# Side-chain replacements in a nanobody against HypA

A glutamate stood out at the end of the last strand of HypA, where a stretch rich in isoleucine gave way to a short acidic tail. This hydrogenase maturation factor from Chlorobium luteolum was the target for a series of variants of a 126-residue nanobody. All structures and effects on binding described here were computed, so they are plausible estimates rather than measurements.

Target sequence: MHEMSIAMSIVDAVDAKARAEGAVRISLIELKIGKLAGILPEALRFCFSAAATGSLAGQAQLVIDEPDGRGRCSDCGHEFSVDFYYARCPECGSLRIVIVSGEEFLIQSIIIDEEGE

Starting nanobody: EVQLVESGGGLVQPGGSLRLSCAASGFTFSSYVMSWVRQAPGKGLEWIGRIRRSGITAYNPSLKSLVTISRDNSKNTLYLQMNSLRAEDTATYYCARGALRVGMNSPDVEDYIEYWGQGTTVTVSS

Computed backbone of the complex, before any changes:
Amino acid sequence: MHEMSIAMSIVDAVDAKARAEGAVRISLIELKIGKLAGILPEALRFCFSAAATGSLAGQAQLVIDEPDGRGRCSDCGHEFSVDFYYARCPECGSLRIVIVSGEEFLIQSIIIDEEGE
Amino acid sequence: EVQLVESGGGLVQPGGSLRLSCAASGFTFSSYVMSWVRQAPGKGLEWIGRIRRSGITAYNPSLKSLVTISRDNSKNTLYLQMNSLRAEDTATYYCARGALRVGMNSPDVEDYIEYWGQGTTVTVSS
Repeated sequence: MHEMSIAMSIVDAVDAKARAEGAVRISLIELKIGKLAGILPEALRFCFSAAATGSLAGQAQLVIDEPDGRGRCSDCGHEFSVDFYYARCPECGSLRIVIVSGEEFLIQSIIIDEEGE
Repeated sequence: EVQLVESGGGLVQPGGSLRLSCAASGFTFSSYVMSWVRQAPGKGLEWIGRIRRSGITAYNPSLKSLVTISRDNSKNTLYLQMNSLRAEDTATYYCARGALRVGMNSPDVEDYIEYWGQGTTVTVSS
């Protein structure tokens, strides 16, 4: 359900943008979804096919860039990969971690055509 | 299958003019964005311009005064008119069919090239 609501929002946004540009079809949607964003890309792809039916994006391909999770220790400054729900600095053991990447969620761009085939 | 065949290249003297043609087949020509791109010997690709299905054109600012892109949808043909040619305009010129990449968070619009012609060579030499 979370991914279905997201898929519907993506379709609404890209459909509106494409119509404003005079397009008749969207062939590709470029997304950026960080690995810490709480979104499963494969679940999103599944939901997207249903959500896009009847829109300009009905046959669009999703291209998803998935930035890795990275954190920085507030106590010692060490930067490291974050894969876990809980993170601890591997250098000093601190729990004071700032997430510096991996929480992204945005639609970057679309590829539009003036005729569908 | 999509086919793009350029013609009209050849040897031309500096200051001369030349019109290149691109014959298109295998798709509904009138419904696509079409572009011209060139590559000088030993250089990278240089975008010349595009023409949308509506006839609206966009050009590389450095070439805008020298080139005109037009299309004849009844003949499935794309044209590039070049004037006041210089030695640096020596290149292989390619016809291209593409789509547009439109940024969701910026006003950026870029050509997204799907199909290329074989190219036609223009040599500008005294």

Numbering runs sequentially along each chain and follows no antibody scheme.

In the starting model, CDR3 lay alongside that strand, with binder Leu100, Val102 and Met104 forming backbone hydrogen bonds to target Ile112, Ile110 and Gln108, respectively. Binder Arg101 reached target Glu30, and binder Tyr112 rested against target Ile111. From CDR2, Arg52 and Arg53 met the glutamate at the strand's end, target Glu114. This design was the current lead at the outset.

## 1. p.Arg53Glu

With p.Arg53Glu in CDR2, the nanobody was predicted to bind worse. The arginine had leaned against target Glu114 and hydrogen-bonded to its backbone, whereas the variant could not be placed reliably. A carboxylate so near the acidic tail was probably repelled.

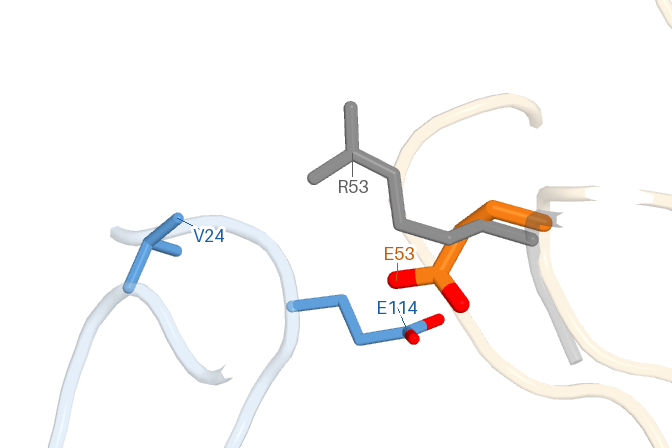
The p.Arg53Glu variant is laid onto the earlier pose, with the old side chain gray, the new one orange, and target Val24 and Glu114 blue. Dashes in these pictures mark polar contacts in a single prediction; the description keeps to bonds found in a majority of the models.

## 2. p.Tyr32Asn/p.Met104Asn

The pair p.Tyr32Asn/p.Met104Asn gave worse predicted binding and an uncertain pose. In CDR1, Tyr32 had made no lasting contact, but binder Met104 had nestled between the target's helix (Ala13, Val14, Lys17) and strand (Ile107 to Ile110). A short, polar asparagine would fill that largely hydrophobic groove poorly, although neither replacement was tested alone.

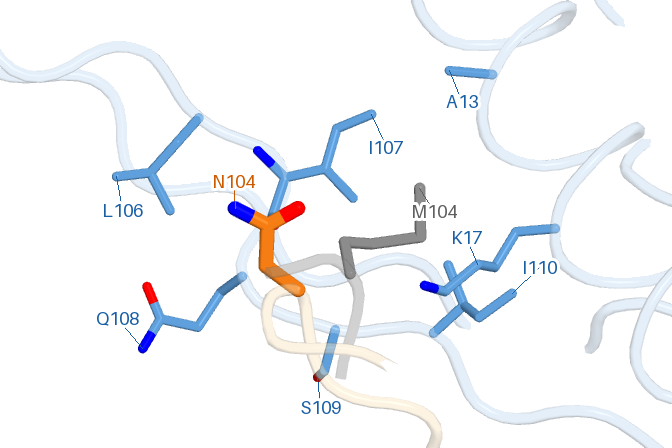
Binder p.Met104Asn is shown among target Ala13, Lys17 and Leu106 to Ile110.

## 3. p.Arg101Thr

The CDR3 variant p.Arg101Thr was predicted to bind worse than the current lead. The arginine had stretched across target Ser109 and Ile111 to form a salt bridge with Glu30. Threonine has neither that reach nor the charge, which may be why no dependable arrangement emerged.

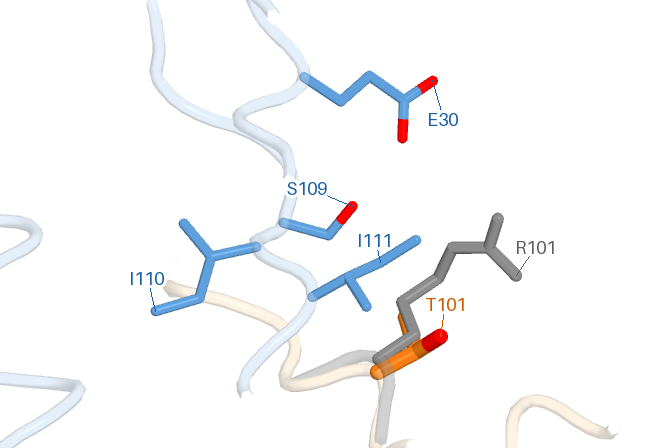
Binder p.Arg101Thr appears beside target Glu30, Ser109 and Ile111.

## 4. p.Arg101Glu

Reversing the charge with p.Arg101Glu made predicted binding worse. The complex was too uncertain for new contacts to be read. In the original geometry, however, an acid would have faced target Glu30, presumably turning a salt bridge into a repulsion.

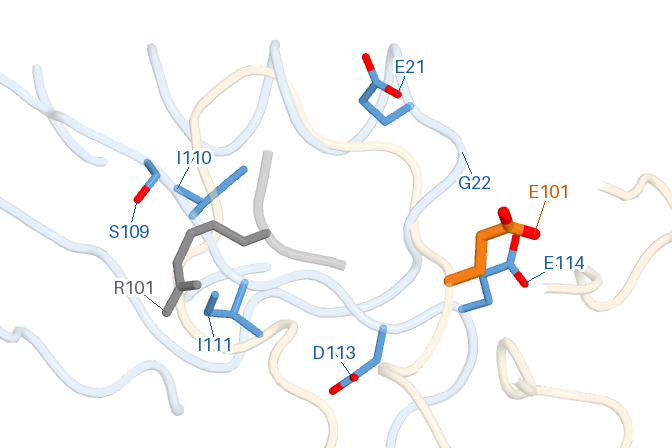
The p.Arg101Glu variant is overlaid on the earlier pose, with target Glu21, Ser109, Ile111 and Asp113 in view.

## 5. p.Thr28His/p.Met104Asn

Combining p.Thr28His/p.Met104Asn produced a nanobody expected to bind worse, with no well-defined placement. Thr28 in CDR1 had no persistent target partner, while binder Met104 had occupied the groove beside target Ala13 and Val14. The parallel with trial 2 cast suspicion on losing the methionine, without isolating that effect.

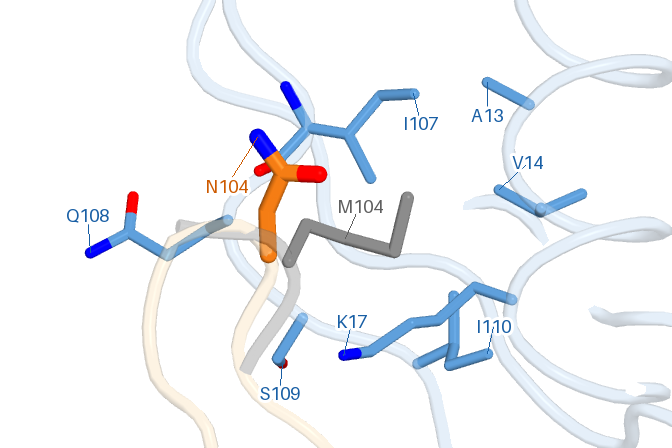
Binder p.Met104Asn is drawn with target Ala13, Val14, Lys17 and Ile107 to Ile110.

## 6. p.Tyr32His/p.Arg53Leu

After p.Tyr32His/p.Arg53Leu, predicted binding was about the same, and the current lead stayed. Binder His32, like the tyrosine, made no regular contact. Binder Leu53 gave up the hydrogen bond to the target backbone but lay against Glu114 and Glu115, suggesting that position 53 could do without a positive charge.

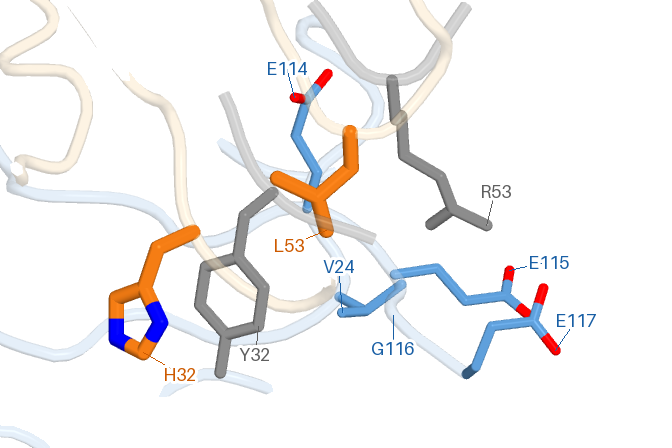
Binder p.Tyr32His/p.Arg53Leu is shown with target Val24 and Glu114 to Glu117.

## 7. p.Arg52Ile/p.Arg101Val

The double replacement p.Arg52Ile/p.Arg101Val was predicted to bind worse. Binder Arg52 had formed a salt bridge with target Glu114, as binder Arg101 had with target Glu30. Hydrocarbon side chains could preserve neither, and the variant found no convincing position. How much each loss mattered remained unresolved.

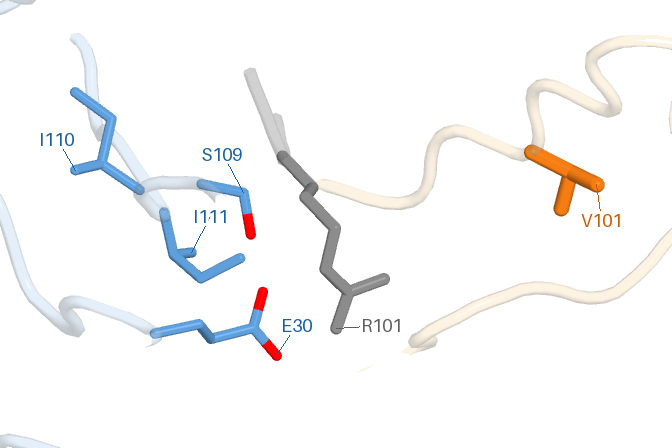
Binder p.Arg101Val is superimposed on the earlier pose near target Glu30, Ser109 and Ile111.

## 8. p.Tyr32Asp/p.Val33Thr

In CDR1, p.Tyr32Asp/p.Val33Thr led to worse computed binding and left the docking in doubt. Binder Tyr32 had held no stable contact and Val33 had only grazed target Glu114, so the contacts explained little. Added negative charge near the acidic tail was one possible cause.

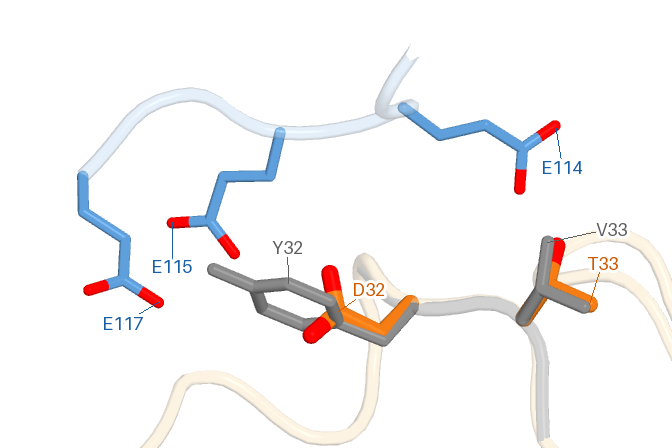
The p.Tyr32Asp/p.Val33Thr variant is laid onto the earlier pose beside target Glu114, Glu115 and Glu117.

## 9. p.Val102Trp

Introducing p.Val102Trp into CDR3 worsened predicted binding. The valine had fitted among target Lys17, Glu21 and Ile112 while its backbone paired with Ile110. The variant's pose was unreliable, plausibly because the indole was too bulky to let the backbones stay together.

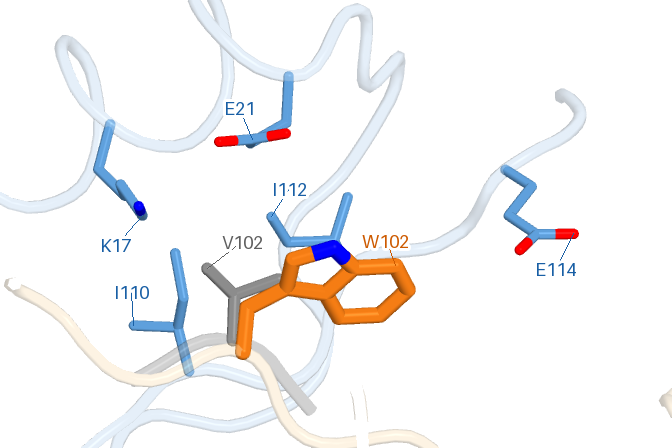
Binder p.Val102Trp appears among target Lys17, Glu21, Ile110 and Ile112.

## 10. p.Arg101Tyr

A nanobody carrying p.Arg101Tyr was predicted to bind worse, and its orientation was unsettled. Tyrosine might cover target Ser109 and Ile111 as arginine had, but it cannot form a salt bridge with Glu30. Every substitute tried here lacked a long, positively charged side chain, the likeliest common explanation.

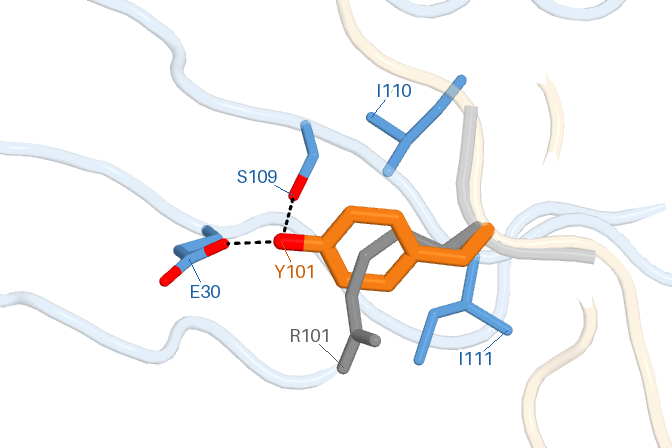
Binder p.Arg101Tyr is drawn against target Glu30 and Ser109 to Ile111.

## 11. p.Ser31Arg/p.Val109Ile

With p.Ser31Arg/p.Val109Ile, the nanobody was predicted to bind better and became the current lead. Neither original residue had engaged the target consistently. Now Arg31 in CDR1 brushed the target's tail from Glu114 to Glu117, and Ile109 in CDR3 just reached target Glu21. Charge attraction or a little extra packing could have helped, but these faint contacts singled out neither replacement.

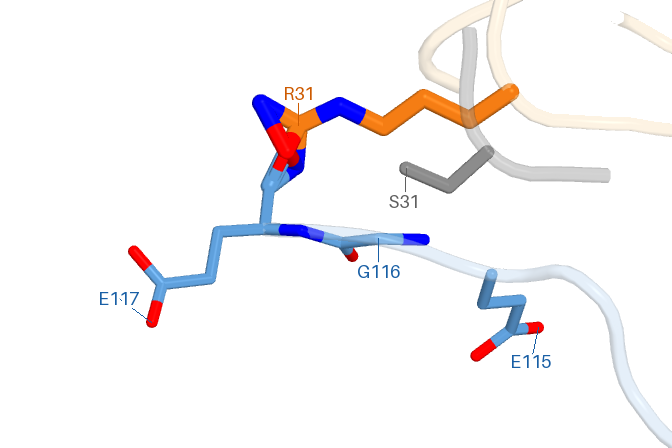
Binder p.Ser31Arg is shown beside target Glu115, Gly116 and Glu117.

## 12. p.Arg53Ala/p.Gly103Ser

Better predicted binding followed p.Arg53Ala/p.Gly103Ser, and both replacements were carried forward. Binder Ala53 kept only a light contact with target Glu114, losing the arginine's hydrogen bond to its backbone. Ser103 in CDR3 skimmed target Lys17, Gln108 and Ser109, just as glycine had. The contacts did not account for the gain, though serine may have stiffened the loop, or alanine eased crowding.

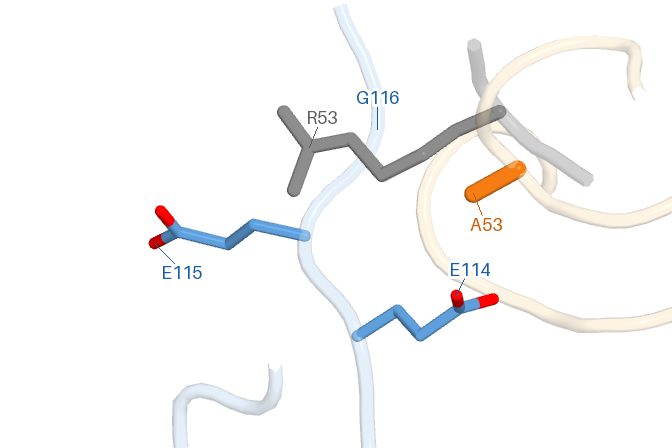
Binder p.Arg53Ala appears next to target Glu114, Glu115 and Gly116.

## 13. p.Ala99Lys

The p.Ala99Lys variant was predicted to bind far better and took over as the current lead. Alanine at this CDR3 position had scarcely reached target Ile111, Ile112 and Asp113. Lysine lay along Ile111 and Asp113 and formed a salt bridge with the latter, while neighbouring binder Leu100 gained packing against target Ile112.

This replacement came alone, so the gain could be assigned to it. Lysine apparently suited both halves of the patch, offering methylene groups to the isoleucine and a charged tip to the aspartate.

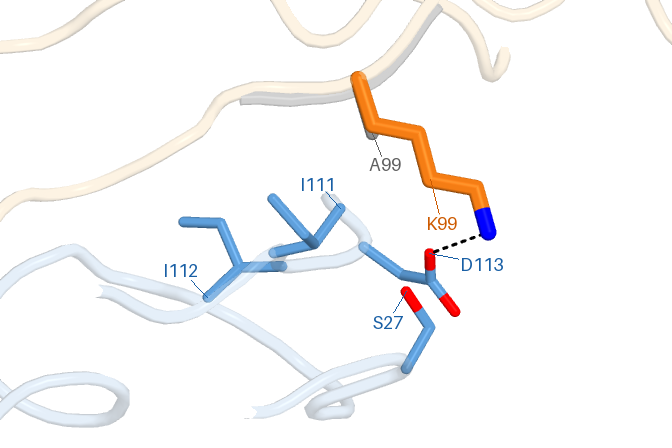
Binder p.Ala99Lys is drawn with target Ser27, Ile111, Ile112 and Asp113.

## 14. p.Leu100Lys/p.Ser103Thr

Within CDR3, p.Leu100Lys/p.Ser103Thr made predicted binding far worse, and no trustworthy complex resulted. Binder Leu100 had held target Ile112 through both backbone pairing and packing, whereas Ser103 had met the target only lightly. A charge beside that isoleucine could have been costly, as could a branched threonine in the paired loop.

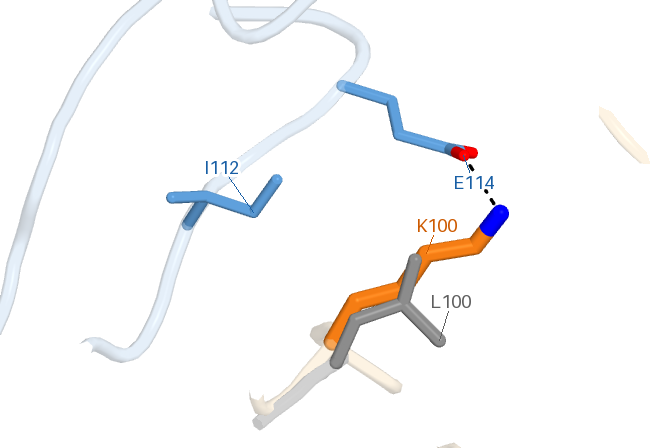
Binder p.Leu100Lys is shown near target Ile112 and Glu114.

## 15. p.Leu100Gln/p.Tyr112Asp

The combination p.Leu100Gln/p.Tyr112Asp was predicted to bind far worse than the current lead. Binder Gln100 retained the backbone bond and packing with target Ile112, but binder Asp112 lost most of the tyrosine's contact with target Ile111. Binder Val102 also stopped packing against target Glu21.

New contacts, from binder Val33 to target Glu114 and a hydrogen bond from binder Arg101 to target Ser109, did not compensate. Uncovering Ile111 seemed a reasonable explanation, although glutamine's polarity might also have contributed.

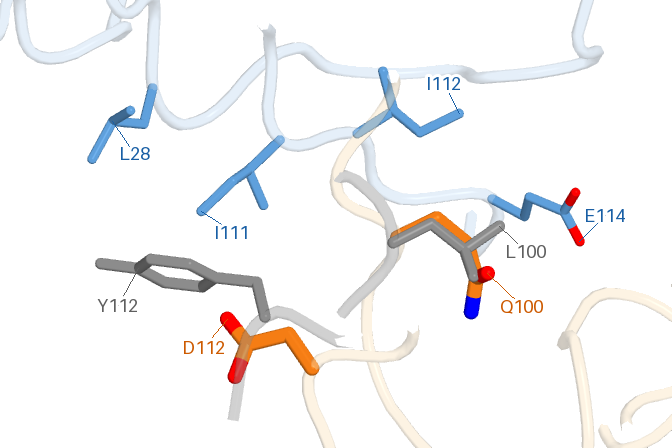
Binder p.Leu100Gln/p.Tyr112Asp appears with target Leu28, Ile111, Ile112 and Glu114.

## 16. p.Arg31Ser

Restoring serine through p.Arg31Ser left predicted binding essentially unchanged, so the current lead kept its arginine. That side chain had rested on target Gly116, while serine made a glancing contact with target Glu117. Binder Arg31 thus looked dispensable here, hinting that binder Ile109 had mattered in trial 11, though the background had since changed.

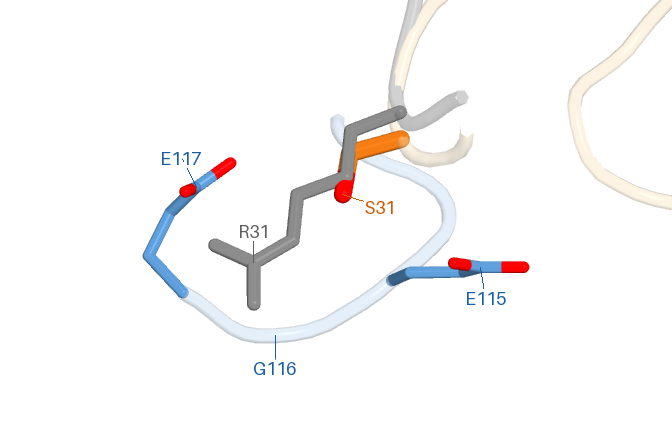
Binder p.Arg31Ser is drawn alongside target Glu115, Gly116 and Glu117.

## 17. p.Leu100Asp/p.Tyr112Gln

For p.Leu100Asp/p.Tyr112Gln, the prediction was far worse binding, without a credible pose. Binder Leu100 and Tyr112 had covered target Ile112 and Ile111, respectively. Polar substitutes probably matched those hydrophobic surfaces badly, and aspartate added charge near the acidic tail, but their effects could not be separated.

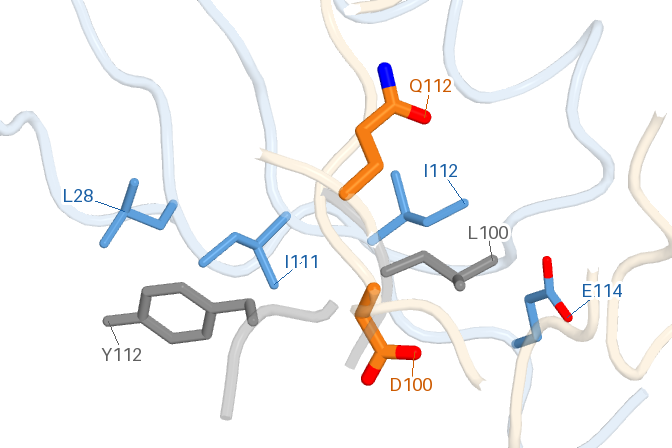
Binder p.Leu100Asp/p.Tyr112Gln is shown with target Leu28, Ile111, Ile112 and Glu114.

## What the predictions favored

The best design overall came from trial 13. It carried p.Ser31Arg/p.Arg53Ala/p.Ala99Lys/p.Gly103Ser/p.Val109Ile and was predicted to bind far better than the start, with a confidently modelled interface.

Final nanobody: EVQLVESGGGLVQPGGSLRLSCAASGFTFSRYVMSWVRQAPGKGLEWIGRIRASGITAYNPSLKSLVTISRDNSKNTLYLQMNSLRAEDTATYYCARGKLRVSMNSPDIEDYIEYWGQGTTVTVSS

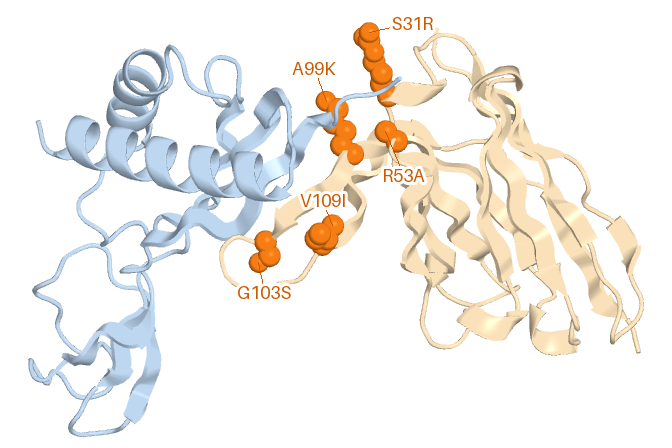
The final complex shows HypA in pale blue and the nanobody in pale orange, with side chains that differ from the start as orange spheres.

The predictions favored a CDR3 paired with the target's last strand through the backbones of binder residues 100, 102 and 104, with Asn105 also hydrogen-bonding to the backbone of target Ile107. Hydrophobic binder side chains surrounded this pairing: leucine at 100, a compact valine at 102, methionine in the groove at 104, and tyrosine at 112 over target Ile111. The evidence for positions 100, 104 and 112 came only from paired replacements.

Long, positively charged side chains were favored where they could reach a particular carboxylate. Binder Lys99 with target Asp113 and binder Arg101 with target Glu30 had the clearest support, while binder Arg52, the partner of target Glu114, was never changed alone. Binder positions 31 and 53 accepted uncharged residues.

The predictions argued against acids facing target Glu30 or the acidic tail, a bulky ring at binder position 102, and polar substitutes for the hydrophobic side chains of CDR3.